# Mutations in a minibinder against a TRUD domain

The target was the TRUD domain of tRNA pseudouridine synthase D from Psychrobacter arcticus.

Target sequence: GVPNYFGPQRFGRSGNNIREALSLFARPVPESRPQPNKGKRKRVPREQNSMELSAARSLIFNEILAARVRDGSWNTGLAGEVFNLDGSGSIFASDEIDHTLRARLETGDIHPTAVLWGTSNEKVSGKAAAMETDIVAQSPLLMQLAVGLEQRDIKAQRRALRL

Starting binder: GSEEFRRELIRFLRQSKPERIARVLRLAYRRIVAQNPGVDPEAAARALLESVAPHIPREAKHQGERFLREVRRWRGR

Folding the sequences together gives this model.
């Protein structure tokens, strides 16, 4: 398999999308109520920050994947993994990797995943969850992005570590 | 330094929704333990919580208790 990194285009020229995400997250979260105007109604567009949010989630994912590539666990798995079934969006969690799951990993039937950071993703546990938390916690940049994503109620997702 | 980290943590706590407080504490705790090899993990967690307790909203005080339970669970295996 091949490590499933997000490519440079996700982050913009010279990482501009990450700098914009940091600027966004430094601001208070806007109130979501409509504000009346003289004769006109104005709404805050929901998608105006989507590239920045996507870049933030992608950077966190790439850093987790990089750490797991360095120790080999991107391919061999960790206890507590959430696995993705090859060819589908289906996922499942397992506390341990027994010989059956190892065989499925080796044949490419299932893939380890890492988080696209956001709120509420409790399926991952054990060493897998600890790895993700530790990578984010040890980087002031990643911690700031993670907090910002959660403040905007971005729901966590899983992404396969390999193709 | 450590005073800069504390100010940043307090800002995160003030900006976070009440139900997210334990998660912010967990991230801060993991960073402290990683940067201080040999520290007693449970003592570090209690010290962290005590140092920022005044900045946790009243409606979220149970989040500190949740955080301490989670730390003990990780160490008690």
């Amino acid at each position: 398999g091949v490590p499933n990194y997000f490519g440079p285009q996700r982050f913009g020229r010279s990482g501009n999308n990450i700098r914009e995400a940091l600027s966004l997250f430094a601001r208070p979260v806007p109130e979501s109520r409509p504000q009346p105007n003289k004769g006109k109604r104005k709404r805050v567009p929901r998608e105006q920050n989507s590239m920045e949010l996507s870049a933030a989630r992608s950077l966190i994912f790439n850093e987790i994947l990089a750490a797991r590539v360095r120790d080999g666990s991107w391919n061999t798995g960790l206890a507590g993994e959430v696995f993705n079934l090859d060819g589908s969006g289906s996922i499942f969690a397992s506390d341990e990797i027994d010989h059956t799951l190892r065989a499925r990993l080796e044949t490419g039937d299932i893939h380890p995943t890492a988080v696209l950071w956001g709120t509420s993703n409790e399926k991952v546990s054990g060493k897998a969850a600890a790895m993700e938390t530790d990578i984010v916690a040890q980087s002031p940049l990643l911690m700031q992005l993670a907090v910002g994503l959660e403040q905007r109620d971005i729901k966590a997702q899983r992404r396969a570590l390999r193709l | 330094g450590s005073e800069e980290f504390r100010r940043e943590l307090i800002r995160f706590l003030r900006q976070s929704k009440p139900e997210r407080i334990a998660r912010v504490l967990r991230l801060a705790y993991r960073r402290i333990v990683a940067q201080n090899p040999g520290v007693d993990p449970e003592a570090a967690a209690r010290a962290l919580l005590e140092s920022v307790a005044p900045h946790i909203p009243r409606e979220a005080k149970h989040q500190g208790e949740r955080f301490l339970r989670e730390v003990r669970r990780w160490r008690g295996r």

Every structure and every effect on binding described here was predicted by computer, and none was measured.

1. The first candidate changed F to T at position 12, in the binder's first helix, where the phenyl ring lay against target M143, Q144 and V147. Predicted affinity fell sharply, and the starting binder remained the working design. The complex could not be modelled with confidence. Threonine was probably too short and polar to cover this largely hydrophobic patch.

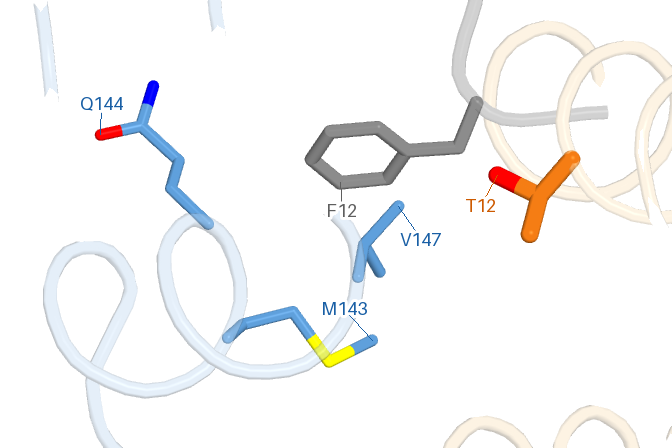
F to T at position 12, with the old side chain in gray, the new one in orange, and target M143, Q144 and V147 in blue. In every panel, a dashed line is a polar contact in that particular model; the description keeps to bonds found in a majority of the models.

2. A to V at position 47 altered a third-helix residue with no steady target contact. The mutation lowered predicted affinity and was dropped. No reliable pose emerged, so contacts could not explain the loss, although β-branched valine may have suited the helix less well than alanine.

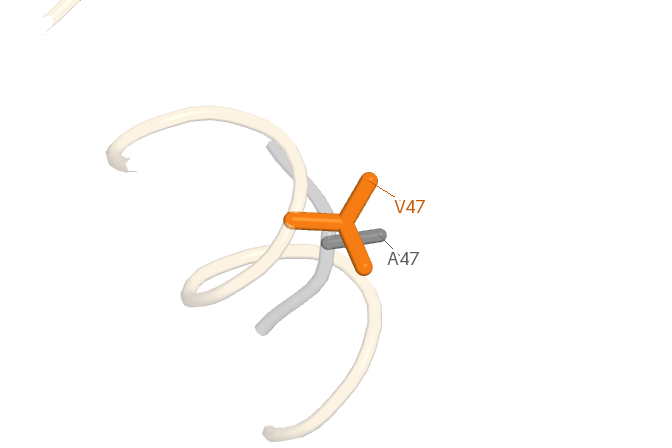
A to V at position 47, with no target residue near enough to be drawn.

3. Q to T at position 15 replaced a first-helix residue whose backbone formed a hydrogen bond to target Q151. Predicted affinity fell, and glutamine stayed. The binder's placement became uncertain. A side chain can influence a backbone contact, and threonine perhaps disturbed the local shape of the helix.

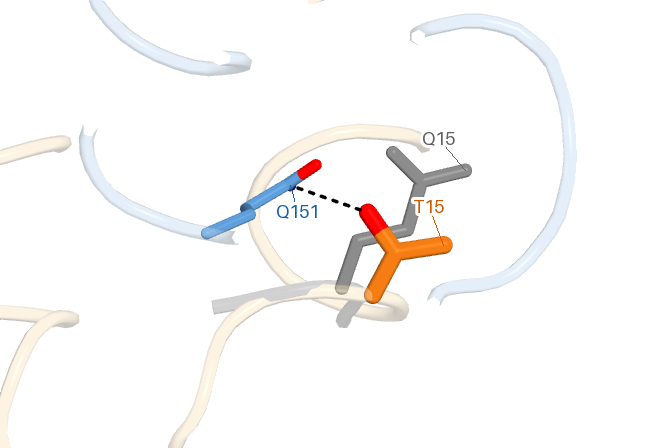
Q to T at position 15, beside target Q151.

4. R to E at position 6 reversed a charge at a first-helix site that made no consistent contact with the target. Predicted affinity was essentially unchanged, and the mutation was not kept. The glutamate likewise found no partner. Elsewhere, binder F5 met target M143, and binder R31 gained hydrogen bonds to the backbone of target A137 and Q138, without evident benefit.

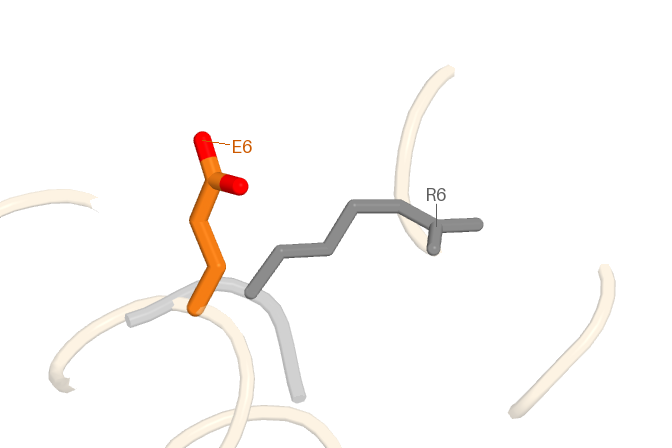
R to E at position 6, with no target residue close enough to show.

5. The next candidate carried A to I at position 53, a loop residue without a regular partner on the target. It was set aside after a fall in predicted affinity. With no dependable model of the complex, the cause remained unclear; the loop may have had little room for a bulky, branched side chain.

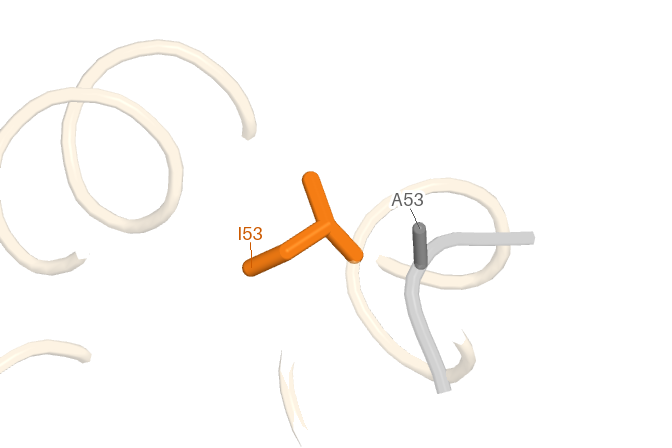
A to I at position 53, with no target residue within drawing range.

6. R to M at position 31, in the second helix, removed an arginine that rested on target A137 and P140. A large fall in predicted affinity followed, so arginine was retained. The candidate could not be placed reliably. Methionine offers a similar flexible stem, which suggested that arginine's charged tip or extra reach mattered as well as its packing.

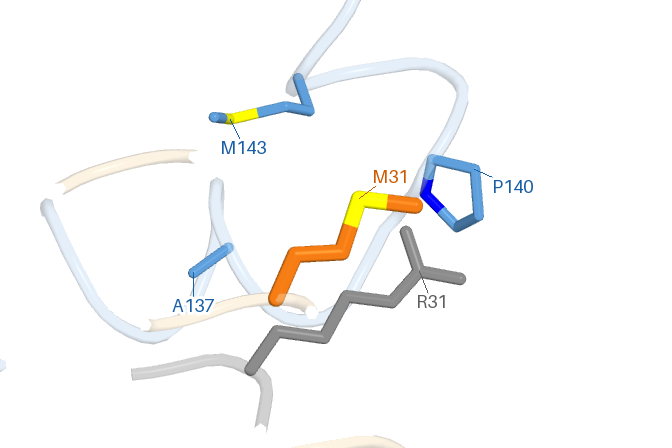
R to M at position 31, near target A137, P140 and M143.

7. L to M at position 27 changed a second-helix residue nestled against target V136, A137 and M143. Predicted affinity fell steeply, and leucine stayed. No convincing bound arrangement was found. Both residues are hydrophobic, so the site appeared to depend on leucine's compact, branched shape.

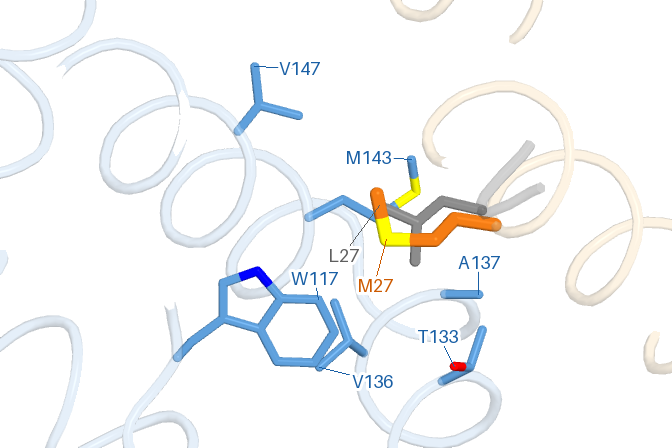
L to M at position 27, among target W117, T133, V136, A137, M143 and V147.

8. R to H at position 20 shortened a second-helix side chain that touched target T119. Predicted affinity held level, and the working design was left alone. Histidine still reached T119, which may explain the tolerance. Binder R23 gained a hydrogen bond to the backbone of target G118, while binder Q15 traded its backbone hydrogen bond to target Q151 for a packing contact.

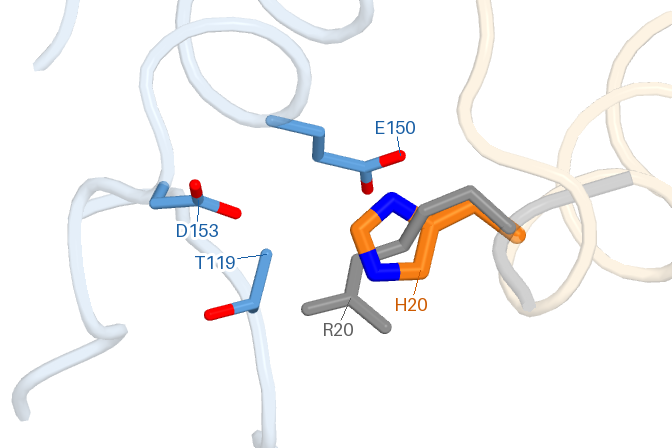
R to H at position 20, with target T119, E150 and D153.

9. E to K at position 19 reversed the charge of a second-helix residue with no lasting target contact. Predicted affinity rose slightly, and this candidate became the working design. The lysine only grazed target D153. Binder K17 now packed against that aspartate, and binder Q15 lost its backbone hydrogen bond to target Q151. Exchanging a negative charge for a positive one near an acidic residue plausibly supplied the small gain.

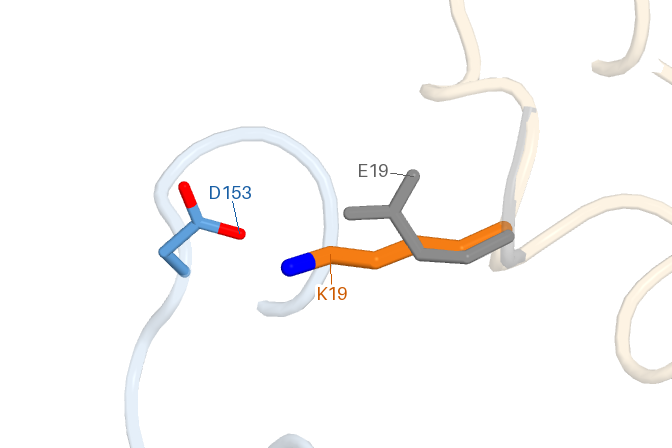
E to K at position 19, near target D153.

10. A to F at position 28 put a ring on the second helix where alanine had just brushed target M143. Predicted affinity fell, and the mutation was discarded. The ring packed against M143, but binder F12 lost its contacts with target M143 and Q144. The added bulk seemed to displace existing packing, a cost that new contacts, such as binder W74 with target G126, did not repay.

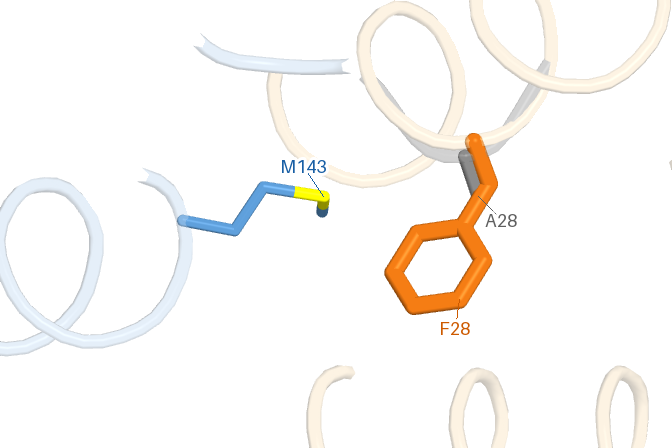
A to F at position 28, beside target M143.

11. F to L at position 12 revisited the ring that had covered target M143, Q144 and V147. Predicted affinity rose greatly, and leucine joined K19 in the working design. It touched Q144 and V147, though no longer M143. Binder E8 gained a hydrogen bond to target Q144 and binder V24 reached target V147, while some contacts lapsed, including that of binder R23 with target W117. A smaller side chain that was still hydrophobic probably let both helices settle more snugly.

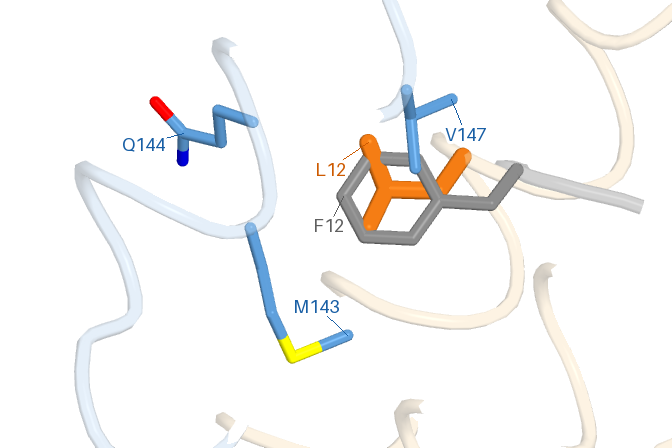
F to L at position 12, facing target M143, Q144 and V147.

12. E to L at position 8 replaced the first-helix glutamate that both leaned on target Q144 and formed a hydrogen bond with it. The result was a large rise in predicted affinity, and the mutation was carried forward. Leucine lay across target P140 and Q144. Binder F5 and L12 now reached target M143, and binder R20 packed against target E150. Extending the nonpolar face of the helix was apparently worth more than the lost hydrogen bond, perhaps also because it avoided partly burying a charge.

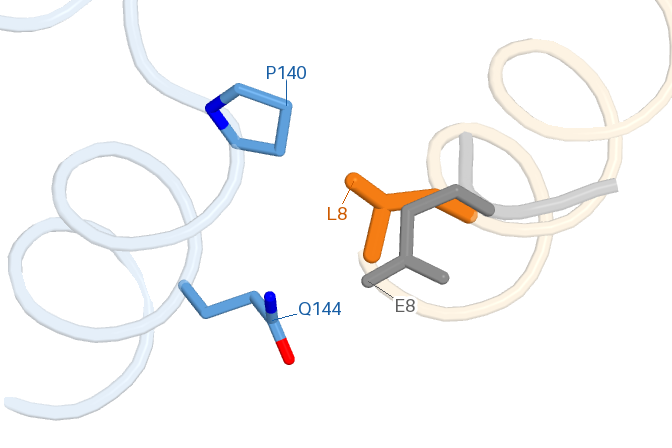
E to L at position 8, with target P140 and Q144.

13. L to R at position 27 introduced a charge where leucine contacted target V136 and A137. Predicted affinity fell far below that of the working design, which kept its leucine. The new pose was too uncertain to interpret. As with methionine, a longer, flexible chain probably fitted poorly, with the added cost of a charge on a nonpolar surface.

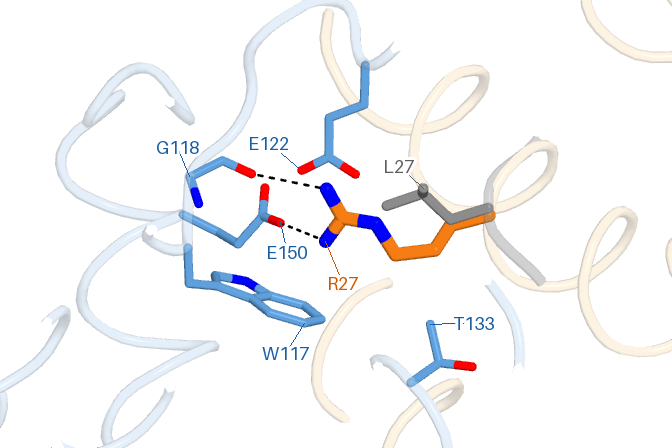
L to R at position 27, with the old binder overlaid on the new pose and target W117, G118, E122, T133 and E150 drawn.

14. K to L at position 17 removed a loop lysine that formed a salt bridge with target D153. Predicted affinity hardly moved, and lysine was retained. Leucine touched target R46 and Q151, and its backbone formed a hydrogen bond to Q151. Binder K19 took over the salt bridge to D153, which may have helped offset the loss of the lysine and of binder R20's contacts with target E150.

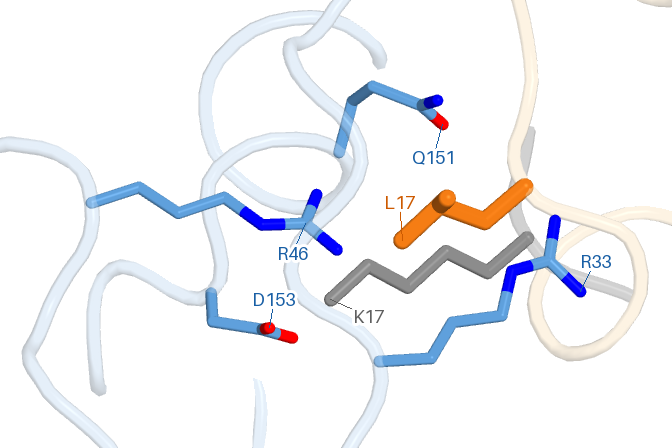
K to L at position 17, with target R33, R46, Q151 and D153.

15. R to N at position 20 replaced an arginine that by now touched target T119 and E150, bonded to the E150 backbone and paired with target D153. There was no appreciable change in predicted affinity, and the mutation was not adopted. Asparagine preserved the hydrogen bond, and binder K19 again formed a salt bridge with D153. The neighboring basic residues seemed able to stand in for one another.

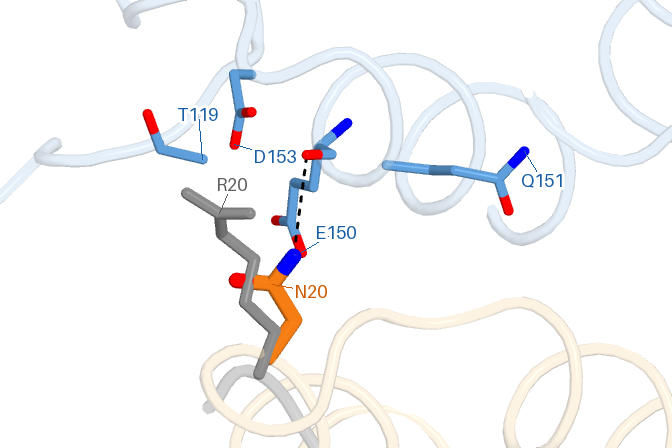
R to N at position 20, with target T119, E150, Q151 and D153.

16. L to M at position 12 lengthened the side chain lying on target M143, Q144 and V147. Predicted affinity stayed about the same, so leucine remained. Methionine covered the same residues. Binder Q15 gained contact with target A26 and binder K17 paired with target E31, while binder L27 lost target V136 and A137. Position 12 appeared to suit a medium-sized hydrophobic chain better than an aromatic ring or a small polar group.

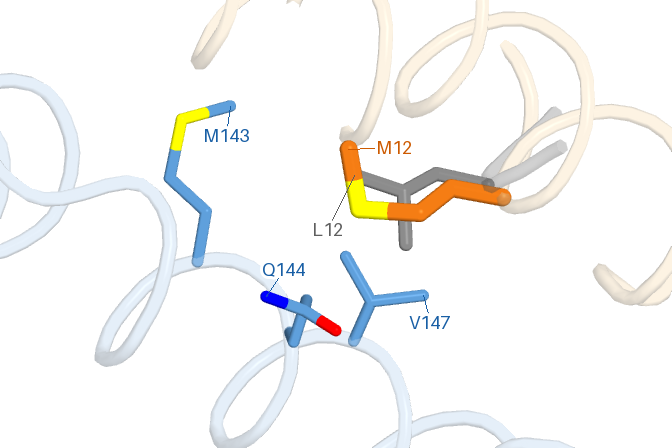
L to M at position 12, against target M143, Q144 and V147.

17. A to W at position 28 placed an indole ring where alanine made only glancing contact with target M143. Predicted affinity fell heavily, and alanine was kept. Tryptophan and binder R31 both packed against M143, but binder F5 and L12 lost it, and binder L27 lost target A137. The penalty exceeded that seen for phenylalanine in an earlier working design, consistent with larger rings increasingly crowding their neighbors off the target.

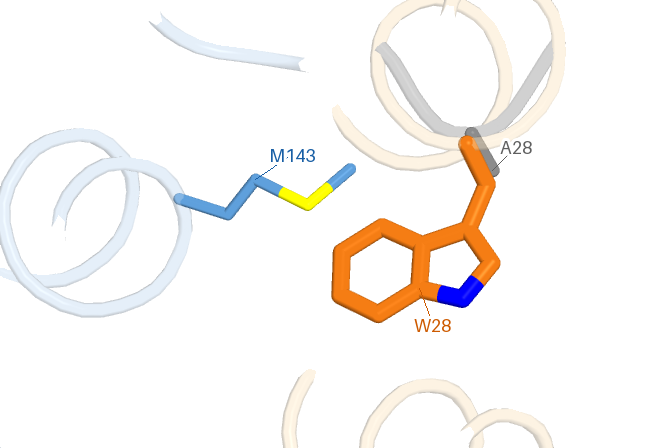
A to W at position 28, beside target M143.

The best design overall was candidate 12, which combined E to L at position 8, F to L at position 12 and E to K at position 19. Its predicted affinity was far above that of the starting binder, and its interface was modelled with confidence.

Final binder: GSEEFRRLLIRLLRQSKPKRIARVLRLAYRRIVAQNPGVDPEAAARALLESVAPHIPREAKHQGERFLREVRRWRGR

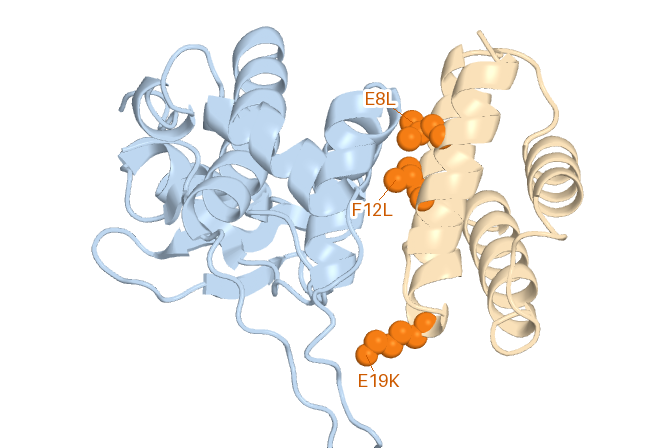
The whole final complex, with the target in pale blue, the binder in pale orange and the side chains that differ from the start as orange spheres.

The predictions favored a closely fitted nonpolar surface over target V136, A137, P140, M143, Q144 and V147. Binder F5, L8 and L12 supplied it from the first helix, and V24 and L27 from the second, although positions 5 and 24 were never varied. Among the residues tried, the preferences were leucine at 8 and 27, leucine or methionine at 12, and a small alanine at 28. Arginine was favored at 31, where it lay on target A137 and P140 and formed a hydrogen bond to the backbone of target Q138.

Around this patch, the favored design met acidic target residues with basic side chains: binder K17 and R20 paired with target D153, binder R23 with target E150, and binder R30 with target D134. Lysine at 19 gave a slight predicted benefit, positions 17 and 20 each tolerated substitution, and 23 and 30 went untested. The predictions argued against aromatic bulk at binder positions 12 and 28, glutamate at 8, threonine at 12 or 15, methionine or arginine at 27, and methionine at 31. Even away from the interface, they favored alanine at 47 and 53 over the β-branched replacements tried.